The target is the polar-differentiation response regulator DivK from a Candidatus Lokiarchaeota archaeon, possibly just one domain of it. The site covers a helix, the loop and strand that follow it, and neighbouring helix and loop residues. The binder is a nanobody. All structures and binding outcomes here are computational predictions, and none comes from an assay.

Target: MEKKVVVIEDDPKNMKLFKAIIQSIQDVKIYGETRGDRGLILIKKVKPDLIILDIRLPKLDGIEICKQLRRLEDFRETPILAVTAFAMKGDKERILKAGFDEYISKPIKVSEFKKKVRYHLKV

Starting nanobody: EVQLQASGGGLVQPGGSLRLSCAASGIIISRAVTSWYRQAPGKQREVVATIDRGGITTYQDSVEGRFTISRDMAKNTVYLQMNSLKPEDTAVYFCNAKFEFFDGLEYWGQGTQVTVSS

In silico complex, binder last:
């Protein structure tokens, strides 16, 4: 009953934090990438139970990754969480329209992040 | 350019039936909590029926057993089947989509008039 999470994040401090939080959840395996283009390949290979995408990524941004995934049958229903430093009104709507299920604001609050991950993994 | 297009209202006799439709564009309706509201002249807008993201439905007491909310994922549309209509069901009906995970960001359709009279 091992759940798989893919995190795409180019900031090493944020990636380290996400790994620490997610690894604290029993029976969850985390996969990481730092670039959008490599991240999209990783997601398709792993077929994770949850995807966490920073909006701003090198090569292929998180909005575009989400849009591409939602065109694929395998990922139509997969939970995808956006990570963003800015959650202005227009940003929320843009994130919603791209097909994300929820967003997480920076700076990351550990308990809030863990709660959202557990909710979308159903653990 | 999010739009909720409500339609299907009209004039019916008591005991009659109508089906309201709310077609969504610019959003995926199944990711919202969707509701039908109604507003009679001089009254406050009130919730009539709700279907949540998991498909769980709830109804106002006065319509339970007579109204059914449903959705068609392929058509991105929410329906309200209204049976055994009564004069007190006369109102403008509105659909609403609310995205709980986006701080309650919500969208309203334009109303469709339902009139029940002999």
């Amino acid at each position: 009953m091992e759940k798989k999470v893919v995190v795409i994040e180019d900031d090493p401090k944020n990636m380290k934090l996400f790994k620490a939080i997610i690894q604290s959840i029993q029976d969850v395996k985390i996969y990481g990438e730092t670039r959008g283009d490599r991240g999209l390949i990783l997601i398709k290979k792993v077929k994770p139970d949850l995807i966490i995408l920073d909006i701003r990524l090198p090569k292929l941004d998180g909005i575009e990754i989400c849009k591409q995934l939602r065109r694929l049958e395998d990922f139509r229903e997969t939970p995808i969480l956006a990570v963003t430093a800015f959650a202005m009104k227009g940003d929320k709507e843009r994130i919603l329209k791209a097909g994300f299920d929820e967003y997480i604001s920076k700076p990351i609050k550990v308990s809030e992040f863990k709660k959202k991950v557990r909710y979308h993994l159903k653990v | 350019e999010v739009q909720l297009q409500a339609s299907g209202g009209g004039l019916v006799q008591p005991g009659g039936s109508l089906r309201l439709s709310c077609a969504a564009s610019g959003i995926i309706i199944s990711r919202a909590v969707t509701s039908w509201y109604r507003q009679a002249p001089g009254k406050q807008r009130e919730v009539v029926a709700t279907i949540d993201r998991g498909g769980i439905t709830t109804y106002q007491d006065s319509v339970e057993g007579r109204f059914t909310i449903s959705r068609d994922m392929a058509k991105n549309t929410v329906y309200l089947q209204m049976n055994s209509l009564k004069p007190e069901d006369t109102a403008v009906y509105f659909c609403n989509a609310k995205f709980e995970f986006f701080d309650g960001l919500e969208y309203w359709g334009q109303g469709t008039q339902v009139t029940v009279s002999s």

Numbering runs sequentially along each chain, with no antibody scheme. Every mutation is in the binder and is compared with the working design, initially the starting nanobody.

## Lys98 to Asn

Lys98 to Asn leaves the binder's predicted hold about as it was. Neither side chain at this CDR3 position makes a lasting contact with the target, which probably explains the indifference. Lys98 stays.

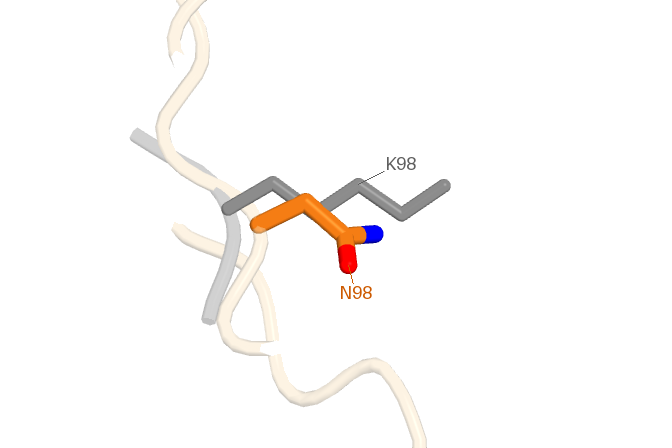
Lys98 to Asn, with the old side chain gray and the new one orange; target residues, blue in these close-ups, are too distant to appear here. The close-ups each come from a single predicted structure, whose polar contacts are dashed; the text follows the consensus of the predictions, so the two can differ.

## Tyr107 to Lys

Following Tyr107 to Lys, the target is predicted to be bound far worse. In CDR3, the tyrosine hydrogen-bonds to target Glu93 and rests against Leu96. Lysine could in principle pair with the glutamate, but the variant has no reliable docked position, suggesting that charge cannot replace the ring and its hydroxyl.

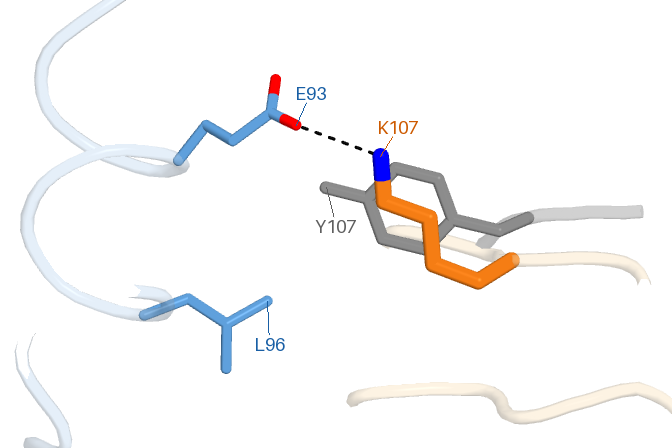
Tyr107 to Lys, beside target Glu93 and Leu96.

## Asp103 to Met

Asp103 to Met makes predicted binding weaker. This CDR3 aspartate forms a salt bridge with target Lys92 and a hydrogen bond with target Tyr103. The methionine variant cannot be placed with confidence; a longer, greasy side chain probably suits this polar spot poorly.

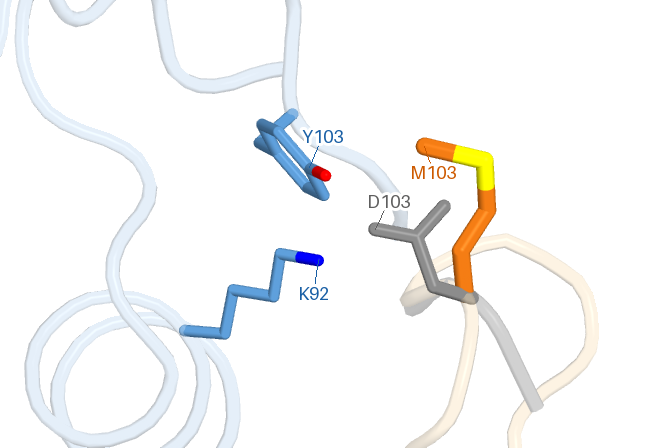
Asp103 to Met, beside target Lys92 and Tyr103.

## Phe101 to Met

With Phe101 changed to Met, the binder falls far short of the working design in predicted binding. The CDR3 ring lies against target Glu102, Tyr119 and His120. Methionine yields no dependable complex, perhaps because a flexible chain cannot supply the same flat surface.

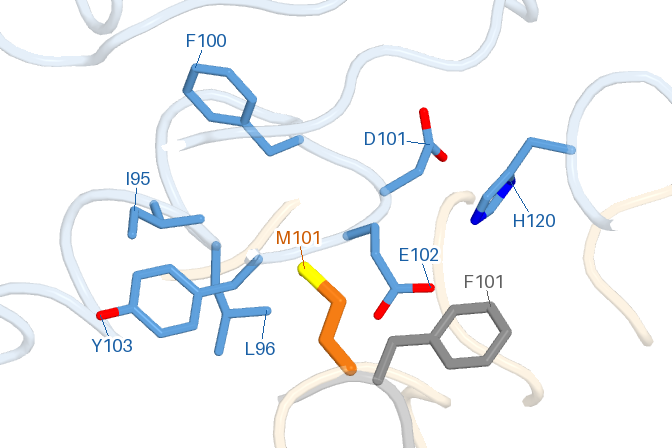
Phe101 to Met, with target residues including Glu102 and His120.

## Phe102 to Arg

Phe102 to Arg leaves the modelled hold far looser. This CDR3 phenylalanine nestles against target Ile95, Leu96 and the stretch from Phe100 to Tyr103. With arginine the binding position is uncertain, and burying a charge in this partly hydrophobic pocket is probably costly.

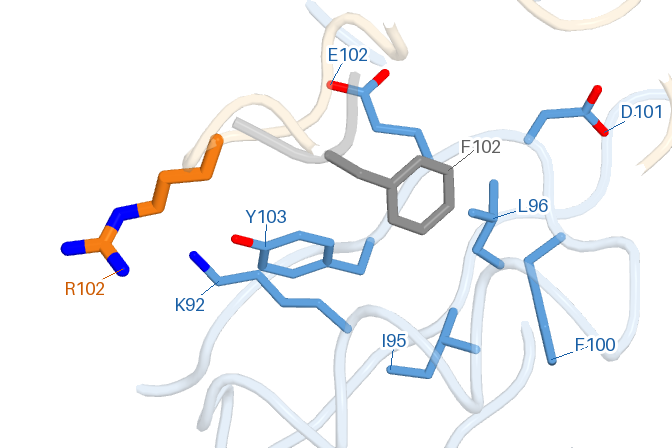
Phe102 to Arg, laid onto the earlier design's pose, with target residues including Ile95, Leu96 and Tyr103.

## Ile28 to Phe

Following Ile28 to Phe, the target is expected to be bound better. The CDR1 isoleucine has no consistent partner, whereas phenylalanine reaches target Arg70, Ala98 and Gly99. Binder Leu105 also gains contact with target Leu96. The larger ring seems to cover unused surface, where small target residues leave room. This variant becomes the working design.

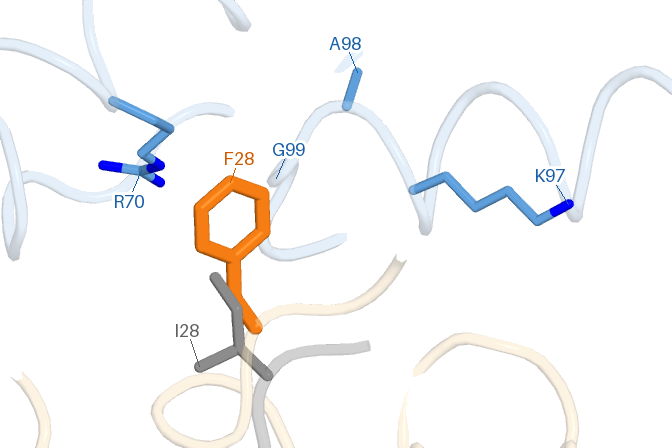
Ile28 to Phe, beside target Arg70, Lys97, Ala98 and Gly99.

## Phe99 to Met

Phe99 to Met makes computed binding much weaker. The CDR3 phenylalanine leans on target Leu96, and the variant finds no convincing position. Methionine is also hydrophobic, so the ring's shape or rigidity probably matters.

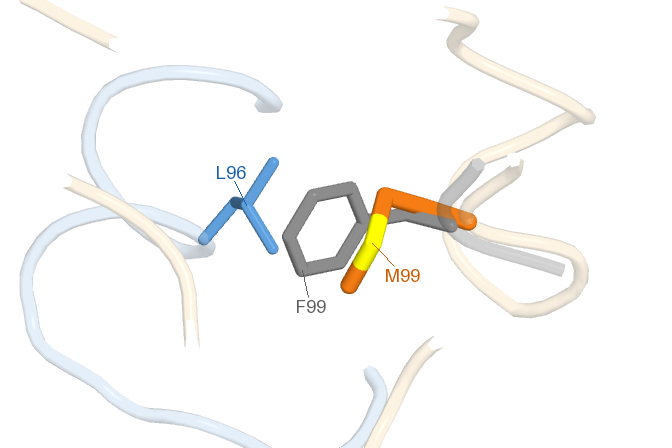
Phe99 to Met, beside target Leu96.

## Arg31 to Trp

With Arg31 changed to Trp, the binder is predicted to underperform the working design badly. Although close to the target's positive Arg70, this CDR1 arginine forms salt bridges with target Glu77 and Asp101 and hydrogen-bonds to the Arg76 backbone. Bulky, neutral tryptophan cannot make those salt bridges, which may be why no credible complex emerges.

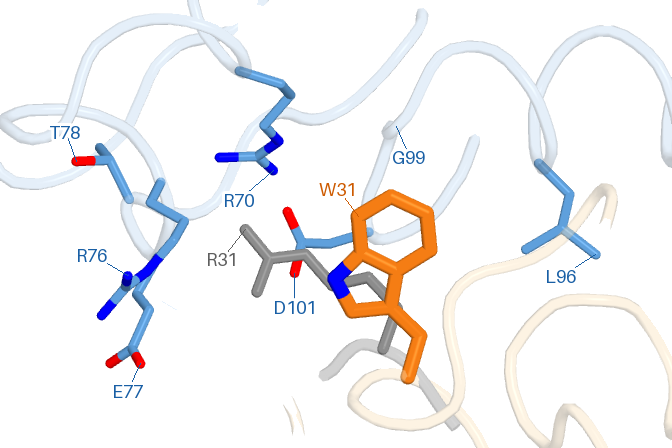
Arg31 to Trp, with target residues including Arg70, Glu77 and Asp101.

## Arg31 to Phe

Arg31 to Phe leaves the predicted hold looser. The ring does settle against target Arg70, Gly99 and Asp101, but the salt bridges and backbone hydrogen bond are gone. Removing the like-charge pairing with Arg70 apparently does not repay that loss.

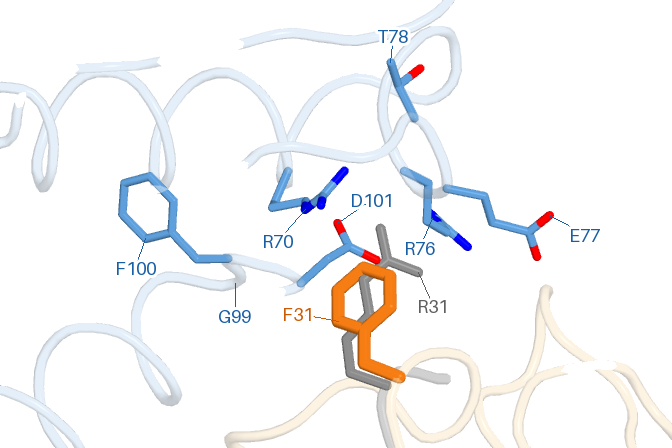
Arg31 to Phe, with target residues including Arg70, Gly99 and Asp101.

## Phe102 to Tyr

Following Phe102 to Tyr, the target is predicted to be bound less well. Tyrosine keeps most of the ring's contacts and hydrogen-bonds to the backbone of target Phe100, but no longer lies against that residue or target Glu102. The hydroxyl may nudge the ring out of a snug fit.

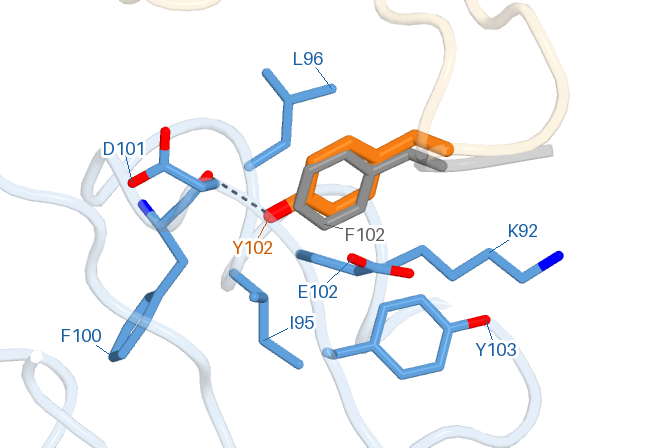
Phe102 to Tyr, with target residues including Leu96, Phe100 and Glu102.

## Arg31 to Tyr

Arg31 to Tyr makes modelled binding far weaker, with no trustworthy placement on the target. Like the other aromatics, tyrosine lacks the charge to pair with target Glu77 and Asp101. The contacts do not explain why it fares worse than phenylalanine.

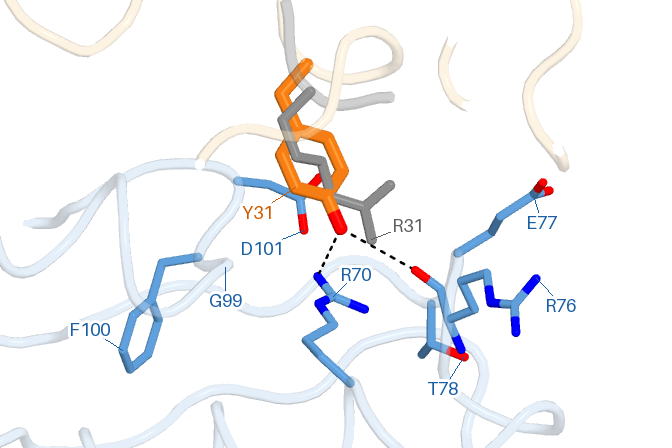
Arg31 to Tyr, with target residues including Arg76, Glu77 and Asp101.

## Leu105 to Ile

With Leu105 changed to Ile, the binder outperforms the working design in predicted binding. Both side chains touch target Leu96 from CDR3, while binder Ile27 loses its contact with that leucine, so the contacts do not account for the gain. Branching nearer the backbone might steady the loop. Ile105 joins Phe28 in the working design.

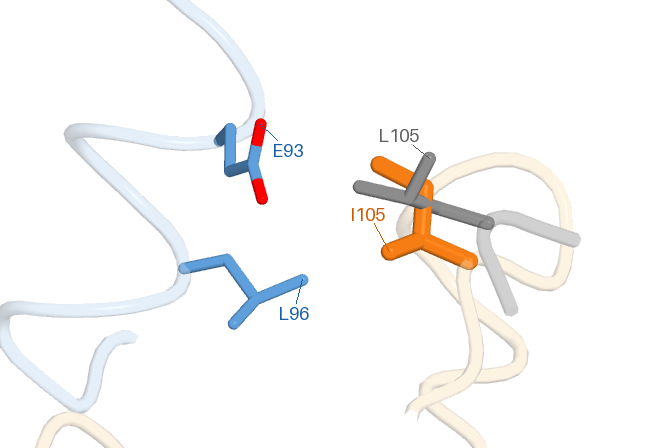
Leu105 to Ile, beside target Glu93 and Leu96.

## Phe101 to Leu

Phe101 to Leu leaves the computed hold much looser. Leucine keeps target Glu102 but trades Tyr119 and His120 for Leu96 and Asp101. Next door, binder Phe102 loses target Phe100, Asp101 and Glu102. The ring at 101 therefore seems to help seat its neighbour too.

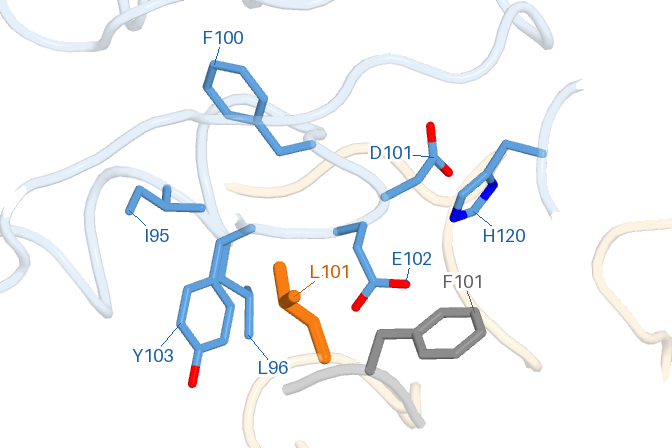
Phe101 to Leu, with target residues including Leu96, Asp101, Glu102 and His120.

## Phe99 to Leu

Following Phe99 to Leu, the target is expected to be bound far worse. The ring's contact with target Leu96 gives way to an unresolved binding position. As with methionine, hydrophobicity alone appears insufficient.

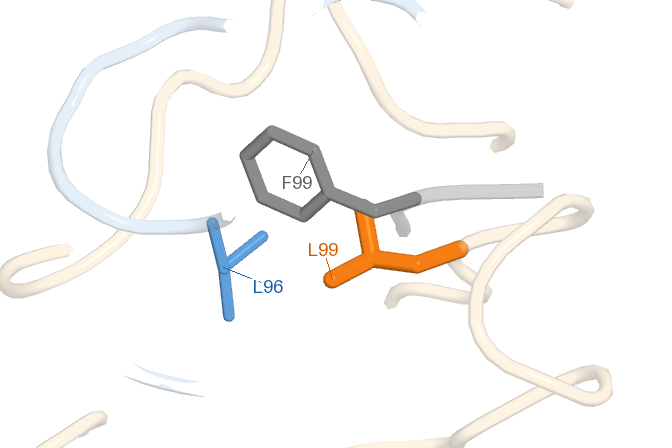
Phe99 to Leu, beside target Leu96.

## Phe99 to Asp

Phe99 to Asp makes predicted binding much weaker, and the variant does not dock reliably. Aspartate removes the ring and offers a charge to the nonpolar target Leu96, probably a poor match on both counts.

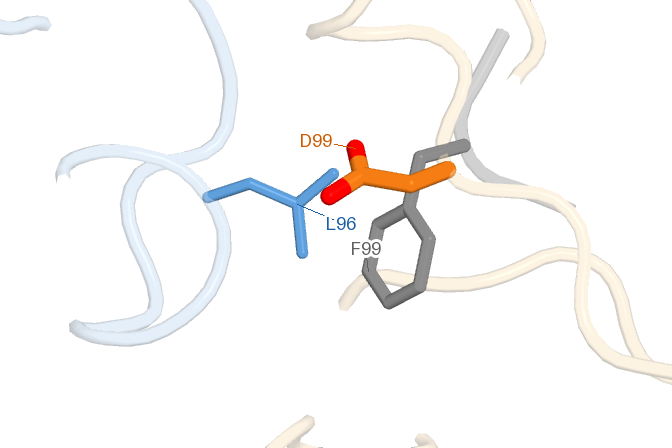
Phe99 to Asp, laid onto the earlier design's pose beside target Leu96.

## Tyr107 to Gly

With Tyr107 changed to Gly, the binder trails the working design by a wide margin in predicted binding. The hydrogen bond to target Glu93 disappears, binder Val2 loses target Lys97, and binder Phe28 loses target Ala98. Binder Arg31 shifts into a salt bridge with target Glu77, and binder Asp103 presses closer to target Lys92, without making up the deficit. The tyrosine may help position this whole edge of the interface.

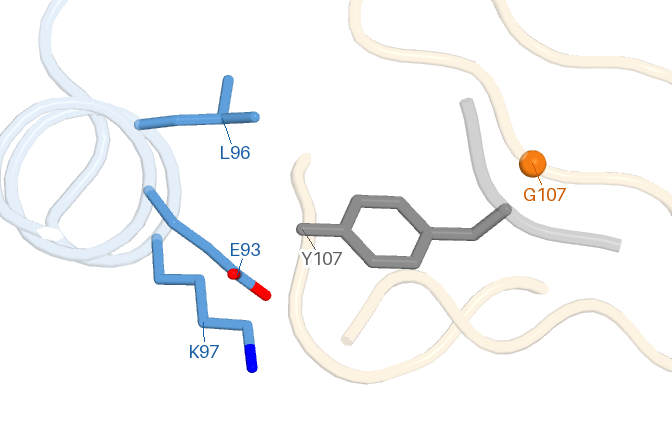
Tyr107 to Gly, beside target Glu93, Leu96 and Lys97.

## Asp103 to Asn

Asp103 to Asn leaves the predicted hold essentially unchanged. The salt bridge with target Lys92 fades to a glancing contact, binder Met73 picks up target Glu77, and binder Phe101 loses target His120. Taken with the methionine variant, this suggests that small size and polarity matter more here than charge. Asp103 stays.

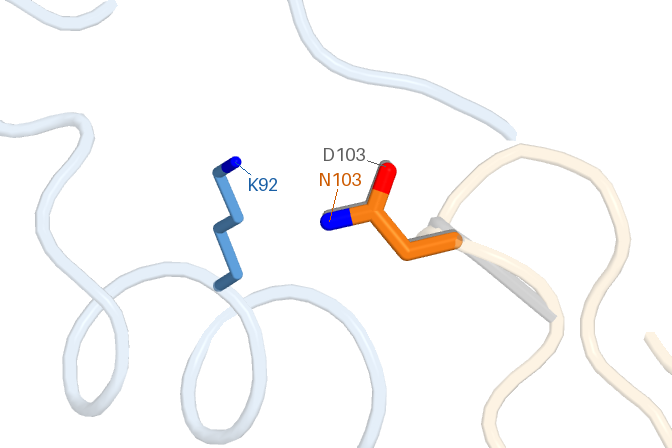
Asp103 to Asn, beside target Lys92.

## Phe102 to Leu

Following Phe102 to Leu, the target is predicted to be bound far worse. Leucine still meets target Lys92, Leu96 and Tyr103, but loses Ile95 and the stretch from Phe100 to Glu102. Binder Arg53 and Phe101 gain contacts with target Asp101, while binder Val2, Phe28 and Arg31 lose some of theirs. Leucine probably underfills the pocket and lets the binder shift.

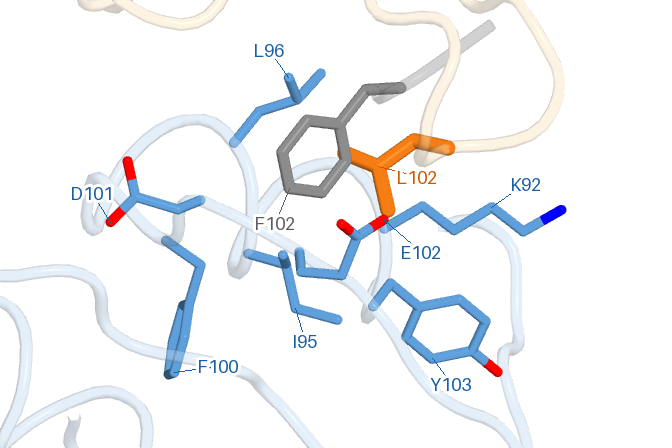
Phe102 to Leu, with target residues including Lys92, Ile95, Leu96 and Tyr103.

## What the predictions favor

The best design carries Ile28 to Phe and Leu105 to Ile. It is predicted to bind far better than the starting nanobody, with moderate confidence in the modelled interface.

Final nanobody: EVQLQASGGGLVQPGGSLRLSCAASGIFISRAVTSWYRQAPGKQREVVATIDRGGITTYQDSVEGRFTISRDMAKNTVYLQMNSLKPEDTAVYFCNAKFEFFDGIEYWGQGTQVTVSS

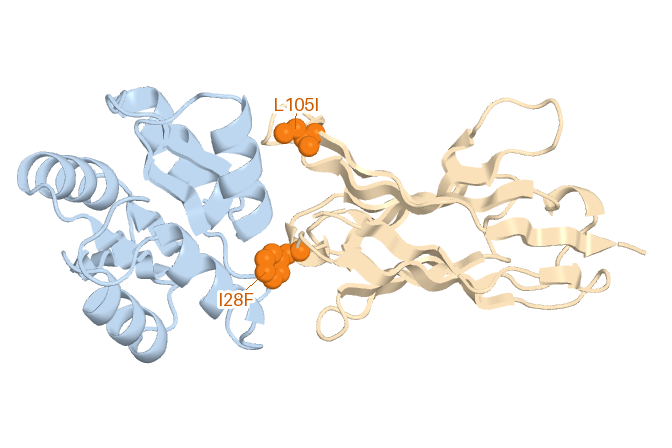
The final complex, target pale blue and binder pale orange, with the mutated Phe28 and Ile105 side chains as orange spheres.

The predictions favor an aromatic CDR3 gathered around target Leu96 and the nearby strand. Binder Phe102 fills the central pocket, Phe101 reaches target Tyr119 and His120, and Phe99 and Ile105 cover Leu96. In CDR1, they favor a phenylalanine at 28 over target Ala98 and Gly99.

Around that core, the models prefer binder Arg31 facing target Asp101, Tyr107 hydrogen-bonding to target Glu93, and a small polar residue at 103 near target Lys92. Binder position 98 tolerates either lysine or asparagine. The changes to avoid, on these predictions, are aliphatic or charged replacements for the CDR3 rings, removal of the side chain at 107, a hydroxyl on the ring at 102, aromatics at 31 and methionine at 103.